# Side-chain changes in an antibody Fv modelled against a Flavobacteriaceae protein

The starting design was an antibody Fv positioned on dolichyl-diphosphooligosaccharide–protein glycosyltransferase subunit 2 from Flavobacteriaceae, possibly a single domain of that protein.

Target sequence: MNLLKFKDWKKKAENLFGENIEDWKFQCPSCKGVQTLKDFKEAKIKDPETKFYFSCIGRWVENKGCKWTLGGLLQIHKTEVINKDGESIPVFEFDNSTVEK

Starting design: VH: DVQLQESGPSLVKPSQTLSLTCSVTGDVNKYDHYSWIRKFPGNRLEYMGYVAFDGDTDYNPSLKSRISITRDTSKNQYYLDLNSVTTEDTATYYCANNNNGYWGQGTLVTVSA VL: DIVLTQSPATLSVTPGNSVSLSCRASQSVEDFLHWYQQKSHESPRLLIKAASTRMSGIPSRFSGSGSGTDFTLSINSVETEDFGMYFCQQSKDDIATFGGGTKLEIK

Computed backbone of the complex, before any changes:
Amino acid sequence: MNLLKFKDWKKKAENLFGENIEDWKFQCPSCKGVQTLKDFKEAKIKDPETKFYFSCIGRWVENKGCKWTLGGLLQIHKTEVINKDGESIPVFEFDNSTVEK
Amino acid sequence: DVQLQESGPSLVKPSQTLSLTCSVTGDVNKYDHYSWIRKFPGNRLEYMGYVAFDGDTDYNPSLKSRISITRDTSKNQYYLDLNSVTTEDTATYYCANNNNGYWGQGTLVTVSA
Amino acid sequence: DIVLTQSPATLSVTPGNSVSLSCRASQSVEDFLHWYQQKSHESPRLLIKAASTRMSGIPSRFSGSGSGTDFTLSINSVETEDFGMYFCQQSKDDIATFGGGTKLEIK
């Protein structure tokens, strides 16, 4: 299990994708689909800021992604982000498959 | 460690609503999710649904909108309502923490006239 | 639905001997498969997560293997406290499903 404080997780995302959170790419561990906060906002999904790192977009959008979510029973994940109160939040992995170098 | 305990009536009449409470104690993480699962006579397990830390829910389609899972985060309690029960709903009902796979002890609910 | 088929339904074993329990999925679940033990009048206890990861506090005589559609729970040198029901569960789908169970009984 990879435990990251929020500031370190944010810095890692910024190194990969830049400072605009809407461009941060996450990969669903089930269908391997890639999603961003921008995708959720364009699909008009309610409360997208709590969903885009946690649930596959296919829960709300037909013919895109799948129905998988980290909210399900024993959903496999590799990373948890620790908030300032010391509570851990499971997250999807960042997608680095499109980063060439 | 967290501990989970189911409570509610052990006998419910057909056509009534089955209402159960899951009480969570110990080292509670407010970002955890909780499920309800039931075990029928004959040891068949059925996943019923869950409620996420933000109140979002997902239900087994087989329950045809008869199910409602709600919560009171100030009490660390999670609730199951199953409407219009029949004798086929007789089962042991469990709640579980989705993040660590800990289950409560279960409560047997019999649906009988 | 992803159907999990467990075999055998009942397995009788003399303490000290080793056994293997099978779980087969109707379609690939990758390694999104978990094993539980449930003794009489107790809650299910998670033994193995993600096909092969033994949970903290689980004796080393328990091990899991497999991926895709075919999974095995192995118990080396069975002890008397090991008898009970064993279930597999998949988390590849948003709605979890469970196998029908294997009853391990002491011969």

All structures and effects described here came from computation, not experiment. Binder residues are marked HC (heavy chain) or LC (light chain) and numbered sequentially along each chain. Unmarked residues belong to the target.

The Fv gripped the target loop running from K67 to I76. HC Y47, LC H34 and LC L46 lay against L73 or L74, LC F32 covered W68 and I76, and HC N98, LC Q89 and LC S91 hydrogen-bonded to the loop's backbone. Around this centre, CDR-H1 met the strand at E87–I89, CDR-H2 reached T50, F54 and R59, and LC K92 bonded to S30. Each trial was made on, and compared with, the working design, meaning the best one so far.

## Trial 1: LC S91N

LC S91N, in CDR-L3, was predicted to impair binding. Serine had hydrogen-bonded to the L74 backbone. Asparagine reached the L73 backbone as well, but LC H34 and LC Q89 lost their bonds to these residues, suggesting that the larger amide competed with its neighbours.

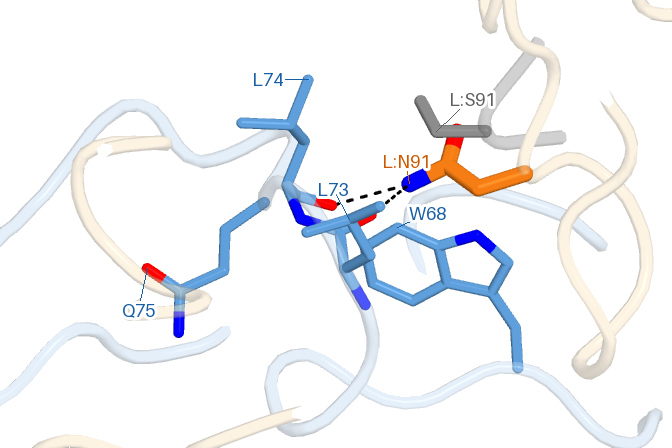
LC S91N beside target W68, L73, L74 and Q75, with the old side chain gray, the new one orange and target residues blue. Throughout, dashed lines are the polar contacts of just the one model drawn; the discussion ignores those that don't recur across predictions.

## Trial 2: LC K92L

With LC K92L in CDR-L3, predicted affinity fell. Lysine had donated a hydrogen bond to the S30 backbone. Leucine, lacking a donor, only grazed W68, and new bonds from nearby binder backbone to Q75 apparently did not compensate.

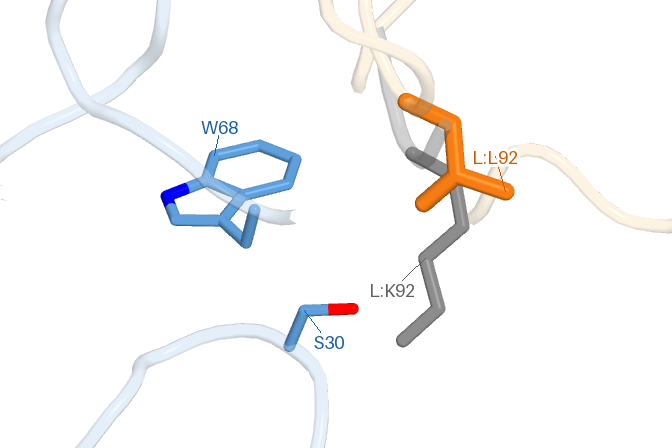
LC K92L with target S30 and W68.

## Trial 3: HC F53M + LC E30Y + LC K92F + LC D94W

The variant HC F53M + LC E30Y + LC K92F + LC D94W was expected to be a much weaker binder. In CDR-H2, methionine gave up the aromatic contact with F54. LC Y30 in CDR-L1 made no lasting contact, and LC F92 lost the bond to S30, although LC W94 lay against K67 and T69. The decline could not be assigned to one change.

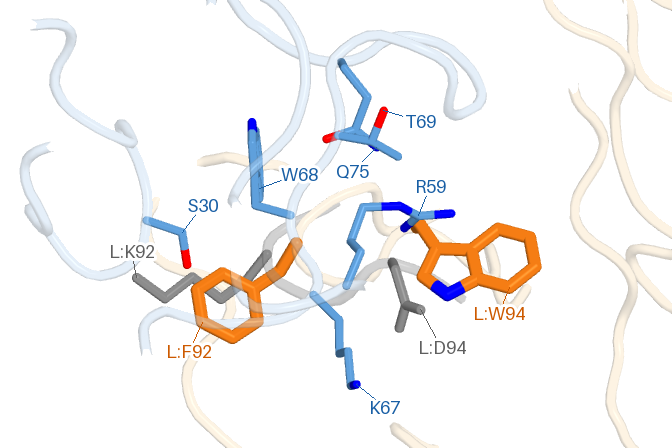
LC D94W and LC K92F near target S30, K67, W68 and T69.

## Trial 4: HC D54S + LC F32I + LC S91T + LC K92Y

HC D54S + LC F32I + LC S91T + LC K92Y was computed to be strongly unfavorable. The original residues had engaged T50, W68 and I76, the L74 backbone, and S30, respectively. The variant could not be placed reliably on the target, so its contacts could not be interpreted. Disturbing several anchors together may have been too much.

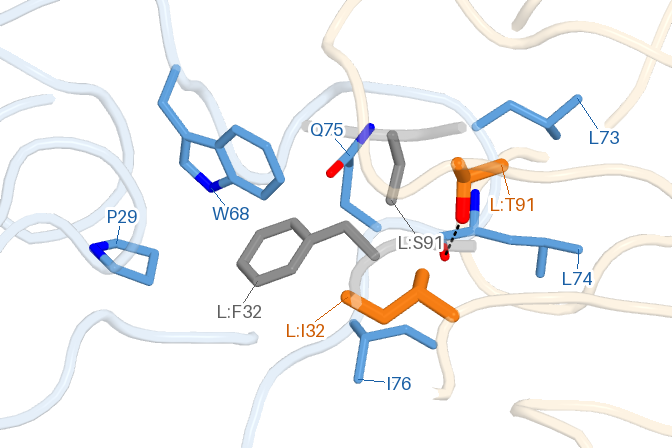
LC S91T and LC F32I with target W68, L73, L74 and I76.

## Trial 5: LC A50E

LC A50E, in CDR-L2, left predicted affinity about the same and was not kept. Glutamate rested on I76 as alanine had, presumably through its methylene groups, and its charge found no partner.

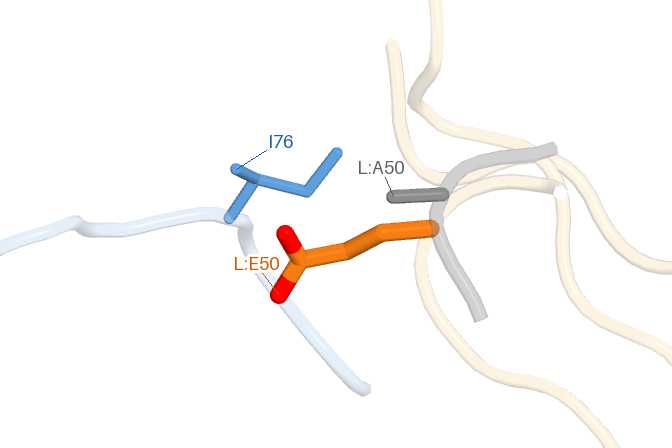
LC A50E next to target I76.

## Trial 6: LC V29I

LC V29I, in CDR-L1, was predicted to improve binding and entered the working design. Neither side chain touched the target consistently, and LC D94 lost its contact with K67, so the contacts did not explain the gain. The extra carbon may have steadied the loop carrying LC F32.

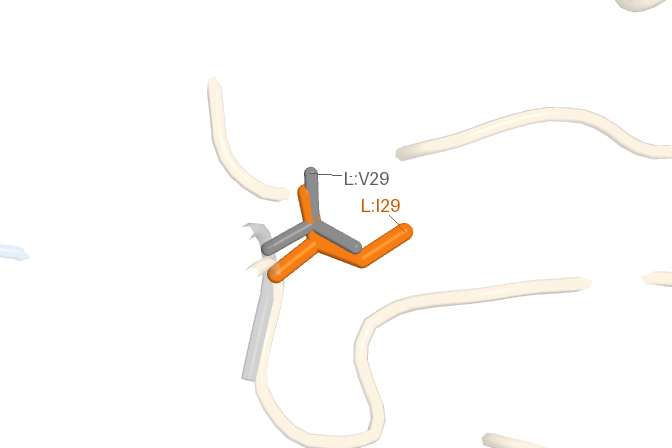
Close-up of LC V29I, with no target residue near enough to be drawn.

## Trial 7: LC S91N

On the new working design, LC S91N was again less likely to bind, by the model. Asparagine bonded to the L73 and L74 backbone while LC H34 and LC Q89 once more lost their bonds there. The recurrence supported the inference that small serine fitted this polar network better.

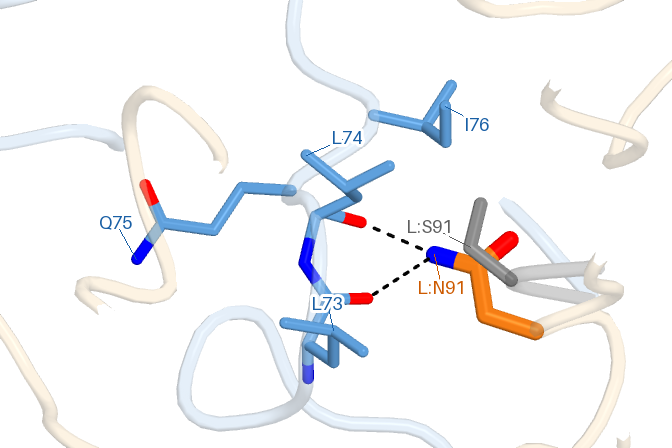
LC S91N among target L73, L74, Q75 and I76.

## Trial 8: LC K92H

LC K92H was computed to be unfavorable. Lysine had bonded to S30 through its side chain and to S30 and W68 through its backbone. Histidine merely brushed W68, and LC F32 also slipped off that tryptophan. Together with the leucine result, this suggested a need for a long, flexible donor.

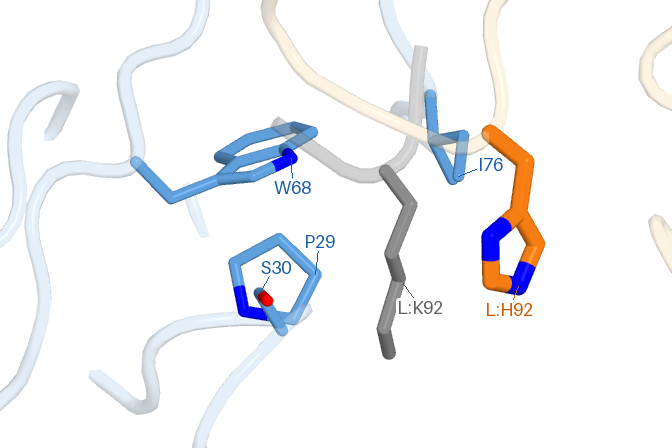
LC K92H with target P29, S30, W68 and I76.

## Trial 9: HC T57S

HC T57S, in CDR-H2, had essentially no predicted effect and was set aside. Both residues made only glancing contact with R59. The neighbouring HC D58 lost its salt bridge to R59 at no evident cost.

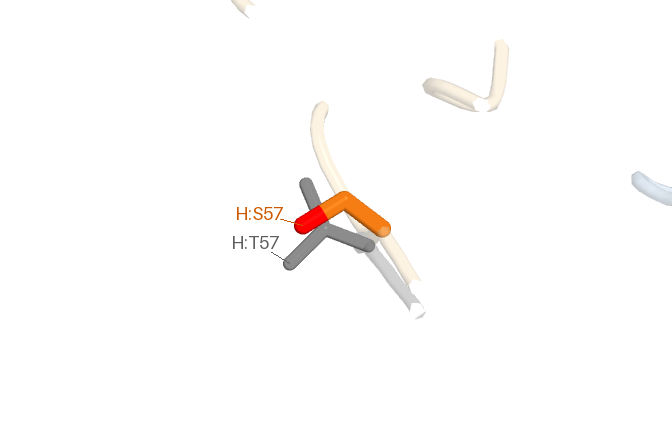
Close-up of HC T57S, with no target residue within drawing range.

## Trial 10: HC T57A + LC Q89P + LC D93Q + LC D94E

HC T57A + LC Q89P + LC D93Q + LC D94E was computed to be neutral and was not retained. HC A57 made no lasting contact. In CDR-L3, proline lost the glutamine's bond and packing with L73, LC Q93 lost a backbone bond to Q75, and LC E94 lay on K67 instead of pairing with R59. LC Y36 gained contact with L74, but the contacts left it unclear why so much loss was tolerated.

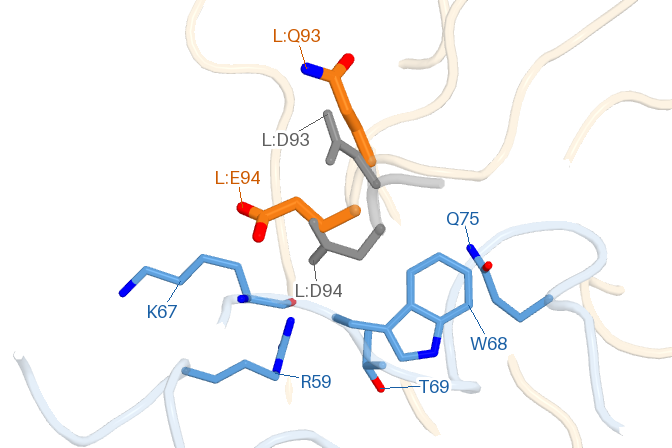
LC D94E and LC D93Q near target R59, K67, T69 and Q75.

## Trial 11: HC N98K

Predicted affinity held level with HC N98K in CDR-H3, and asparagine was retained. It had bonded to the G71 and L74 backbone and lain against G72 and L73, whereas lysine only skimmed the loop. New contacts from LC Y36 to L74 and LC D94 to K67 may have offset the loss.

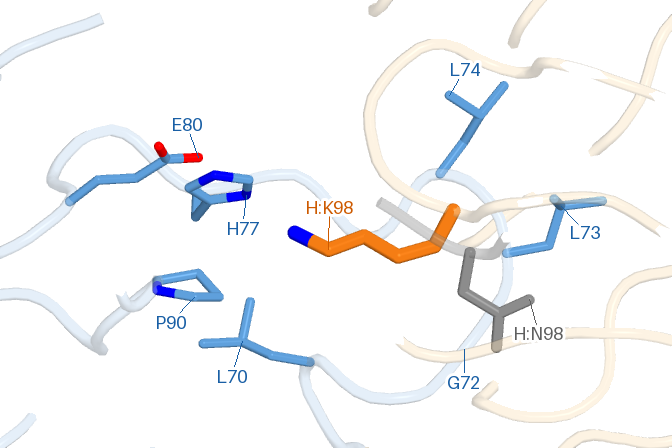
HC N98K with target L70, G72, L73, L74 and H77.

## Trial 12: LC F32L

The LC F32L variant, altered in CDR-L1, was expected to be a weaker binder. Leucine still touched W68 and I76, but the bonds from LC S91 and LC K92 to W68, and from the LC K92 side chain to S30, disappeared. The broad aromatic ring probably helped hold these surfaces in register.

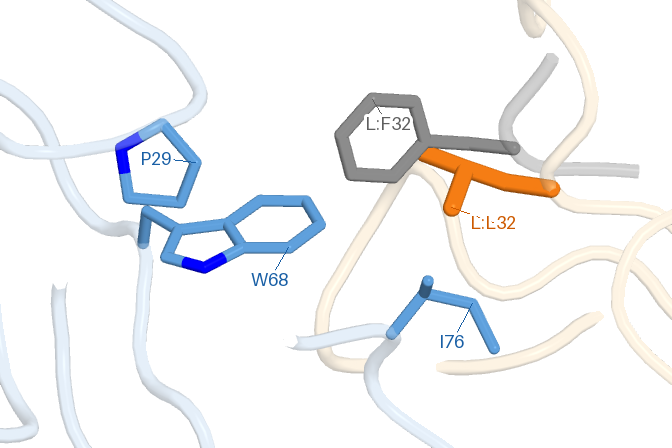
LC F32L against target P29, W68 and I76.

## Trial 13: HC N29K + HC Y50H + LC D93Q + LC D94S

Predicted affinity rose with HC N29K + HC Y50H + LC D93Q + LC D94S, and all four changes were carried forward. HC K29 in CDR-H1 relinquished contacts with E87 and S88. HC H50 in CDR-H2 stayed on G71 and G72 but left T69 and R59, while the HC T57 backbone picked up R59. LC Q93 lost the backbone bond to Q75, and LC S94 traded a salt bridge with R59 for a hydrogen bond to the K67 backbone. Smaller side chains may have seated the target loop better, although no change was tested alone.

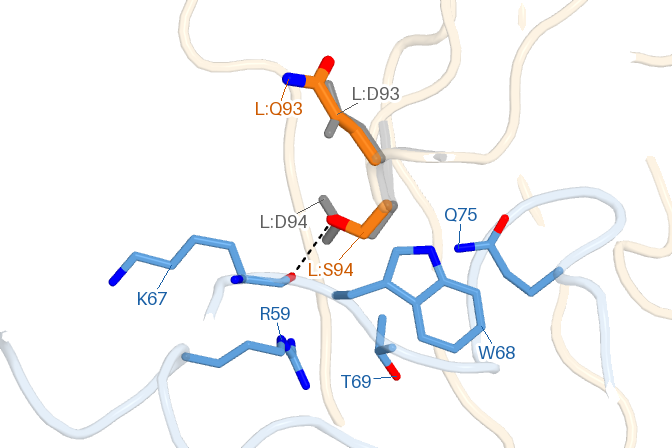
LC D94S and LC D93Q near target R59, K67, W68 and Q75.

## Trial 14: HC N99Y

HC N99Y, in CDR-H3, was predicted to impair binding. Asparagine had scarcely met the target, whereas tyrosine lay against H77, E80 and P90 and hydrogen-bonded to E80. However, HC A52 left F54, HC D54 lost its bond to T50, and LC K92 approached the like-charged K32. The bulky ring may have shifted the pose at the expense of existing contacts.

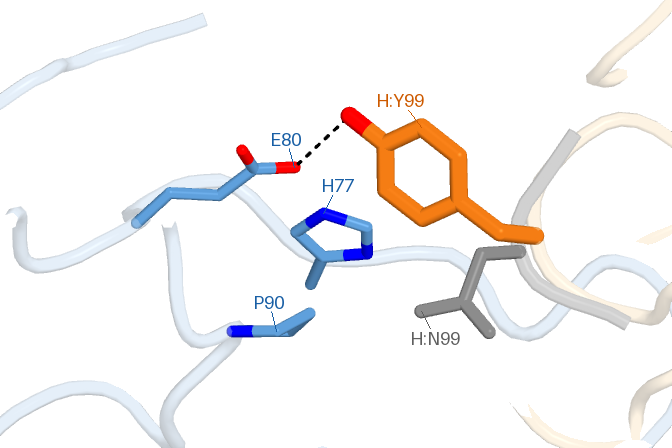
HC N99Y with target H77, E80 and P90.

## Trial 15: HC Y31F + HC D56W + LC D31E + LC Q93T

By the model, HC Y31F + HC D56W + LC D31E + LC Q93T was far less likely to bind. HC F31 in CDR-H1 kept I89 but lost E87, and HC W56 in CDR-H2 replaced a salt bridge to R59 with packing. LC E31 in CDR-L1 gained a salt bridge to K78, while LC T93 remained peripheral. Again HC D54 left T50 and LC K92 neared K32, but the individual contributions were unresolved.

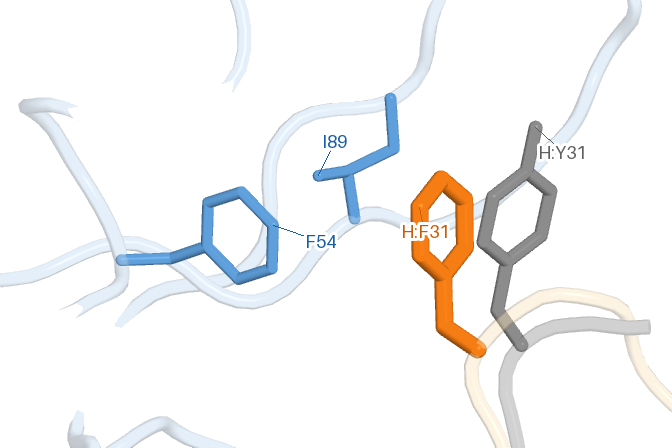
HC Y31F with target F54 and I89, the old binder overlaid on the new pose.

## Trial 16: HC G101A

HC G101A, in CDR-H3, was predicted neither to improve nor to impair binding, and glycine stayed. The added methyl group turned a faint contact into packing on L74, perhaps balanced by the loss of HC A52 packing on F54 and HC D54 packing on T50.

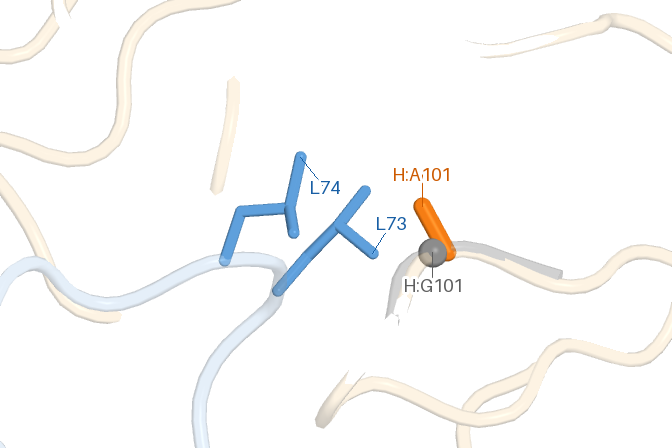
HC G101A beside target L73 and L74.

## Trial 17: HC H33S

HC H33S, in CDR-H1, was computed to be favorable and was adopted. Serine touched G71 as histidine had, and framework HC Y47 gained a hydrogen bond to the L73 backbone, although some CDR-H2 contacts with T50, F54 and R59 lapsed. Removing the ring may have let the glycine-rich loop settle closer.

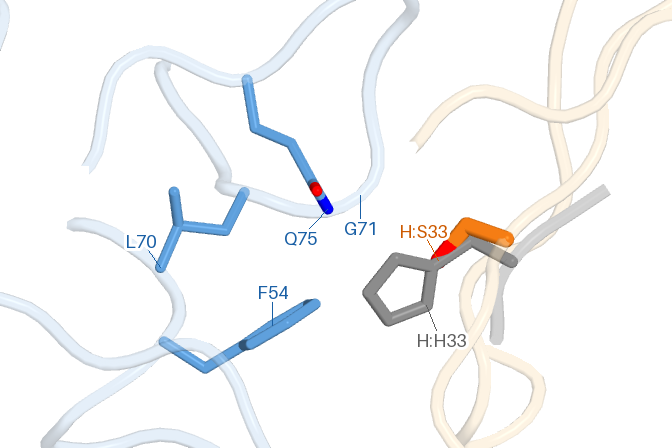
HC H33S with target F54, L70, G71 and Q75.

## The resulting design and what the target favors

The best design carried HC N29K + HC H33S + HC Y50H + LC V29I + LC D93Q + LC D94S. Its interface was modelled with confidence, and it was expected to be a much stronger binder than the starting Fv.

Final design: VH: DVQLQESGPSLVKPSQTLSLTCSVTGDVKKYDSYSWIRKFPGNRLEYMGHVAFDGDTDYNPSLKSRISITRDTSKNQYYLDLNSVTTEDTATYYCANNNNGYWGQGTLVTVSA VL: DIVLTQSPATLSVTPGNSVSLSCRASQSIEDFLHWYQQKSHESPRLLIKAASTRMSGIPSRFSGSGSGTDFTLSINSVETEDFGMYFCQQSKQSIATFGGGTKLEIK

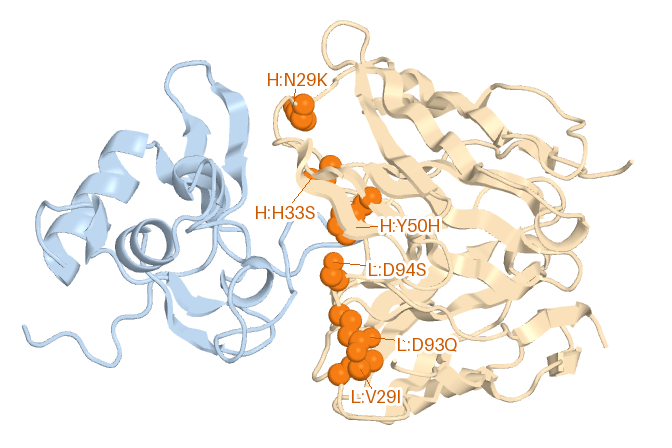
The whole final complex, with the target pale blue, the binder pale orange and side chains differing from the start as orange spheres.

The predictions favored a binder that enclosed L73, L74 and I76 with nonpolar surface while hydrogen-bonding to the loop's exposed backbone. The clearest preferences were an aromatic ring at LC 32 over W68 and I76, a small hydroxyl side chain at LC 91 beside L74, and lysine at LC 92 reaching S30. Serine at HC 33 suited G71, and isoleucine at LC 29 helped without steady target contact. HC H50 and LC S94 were supported only as part of a combination.

At the rim, the final model paired acidic residues with basic ones: HC D54 with K51, HC D56 and HC D58 with R59, and LC E30 with K32. HC Y31 and HC F53 covered I89 and F54. None of these residues was changed alone, so their importance remained uncertain. HC 57, HC 98, HC 101 and LC 50 tolerated the substitutions tried.

The predictions disfavored asparagine at LC 91, replacing LC F32 or LC K92, and a bulky ring at HC 99. New contacts brought no predicted benefit when they came with disruption of the L73–L74 backbone bonds or the bond between HC D54 and T50.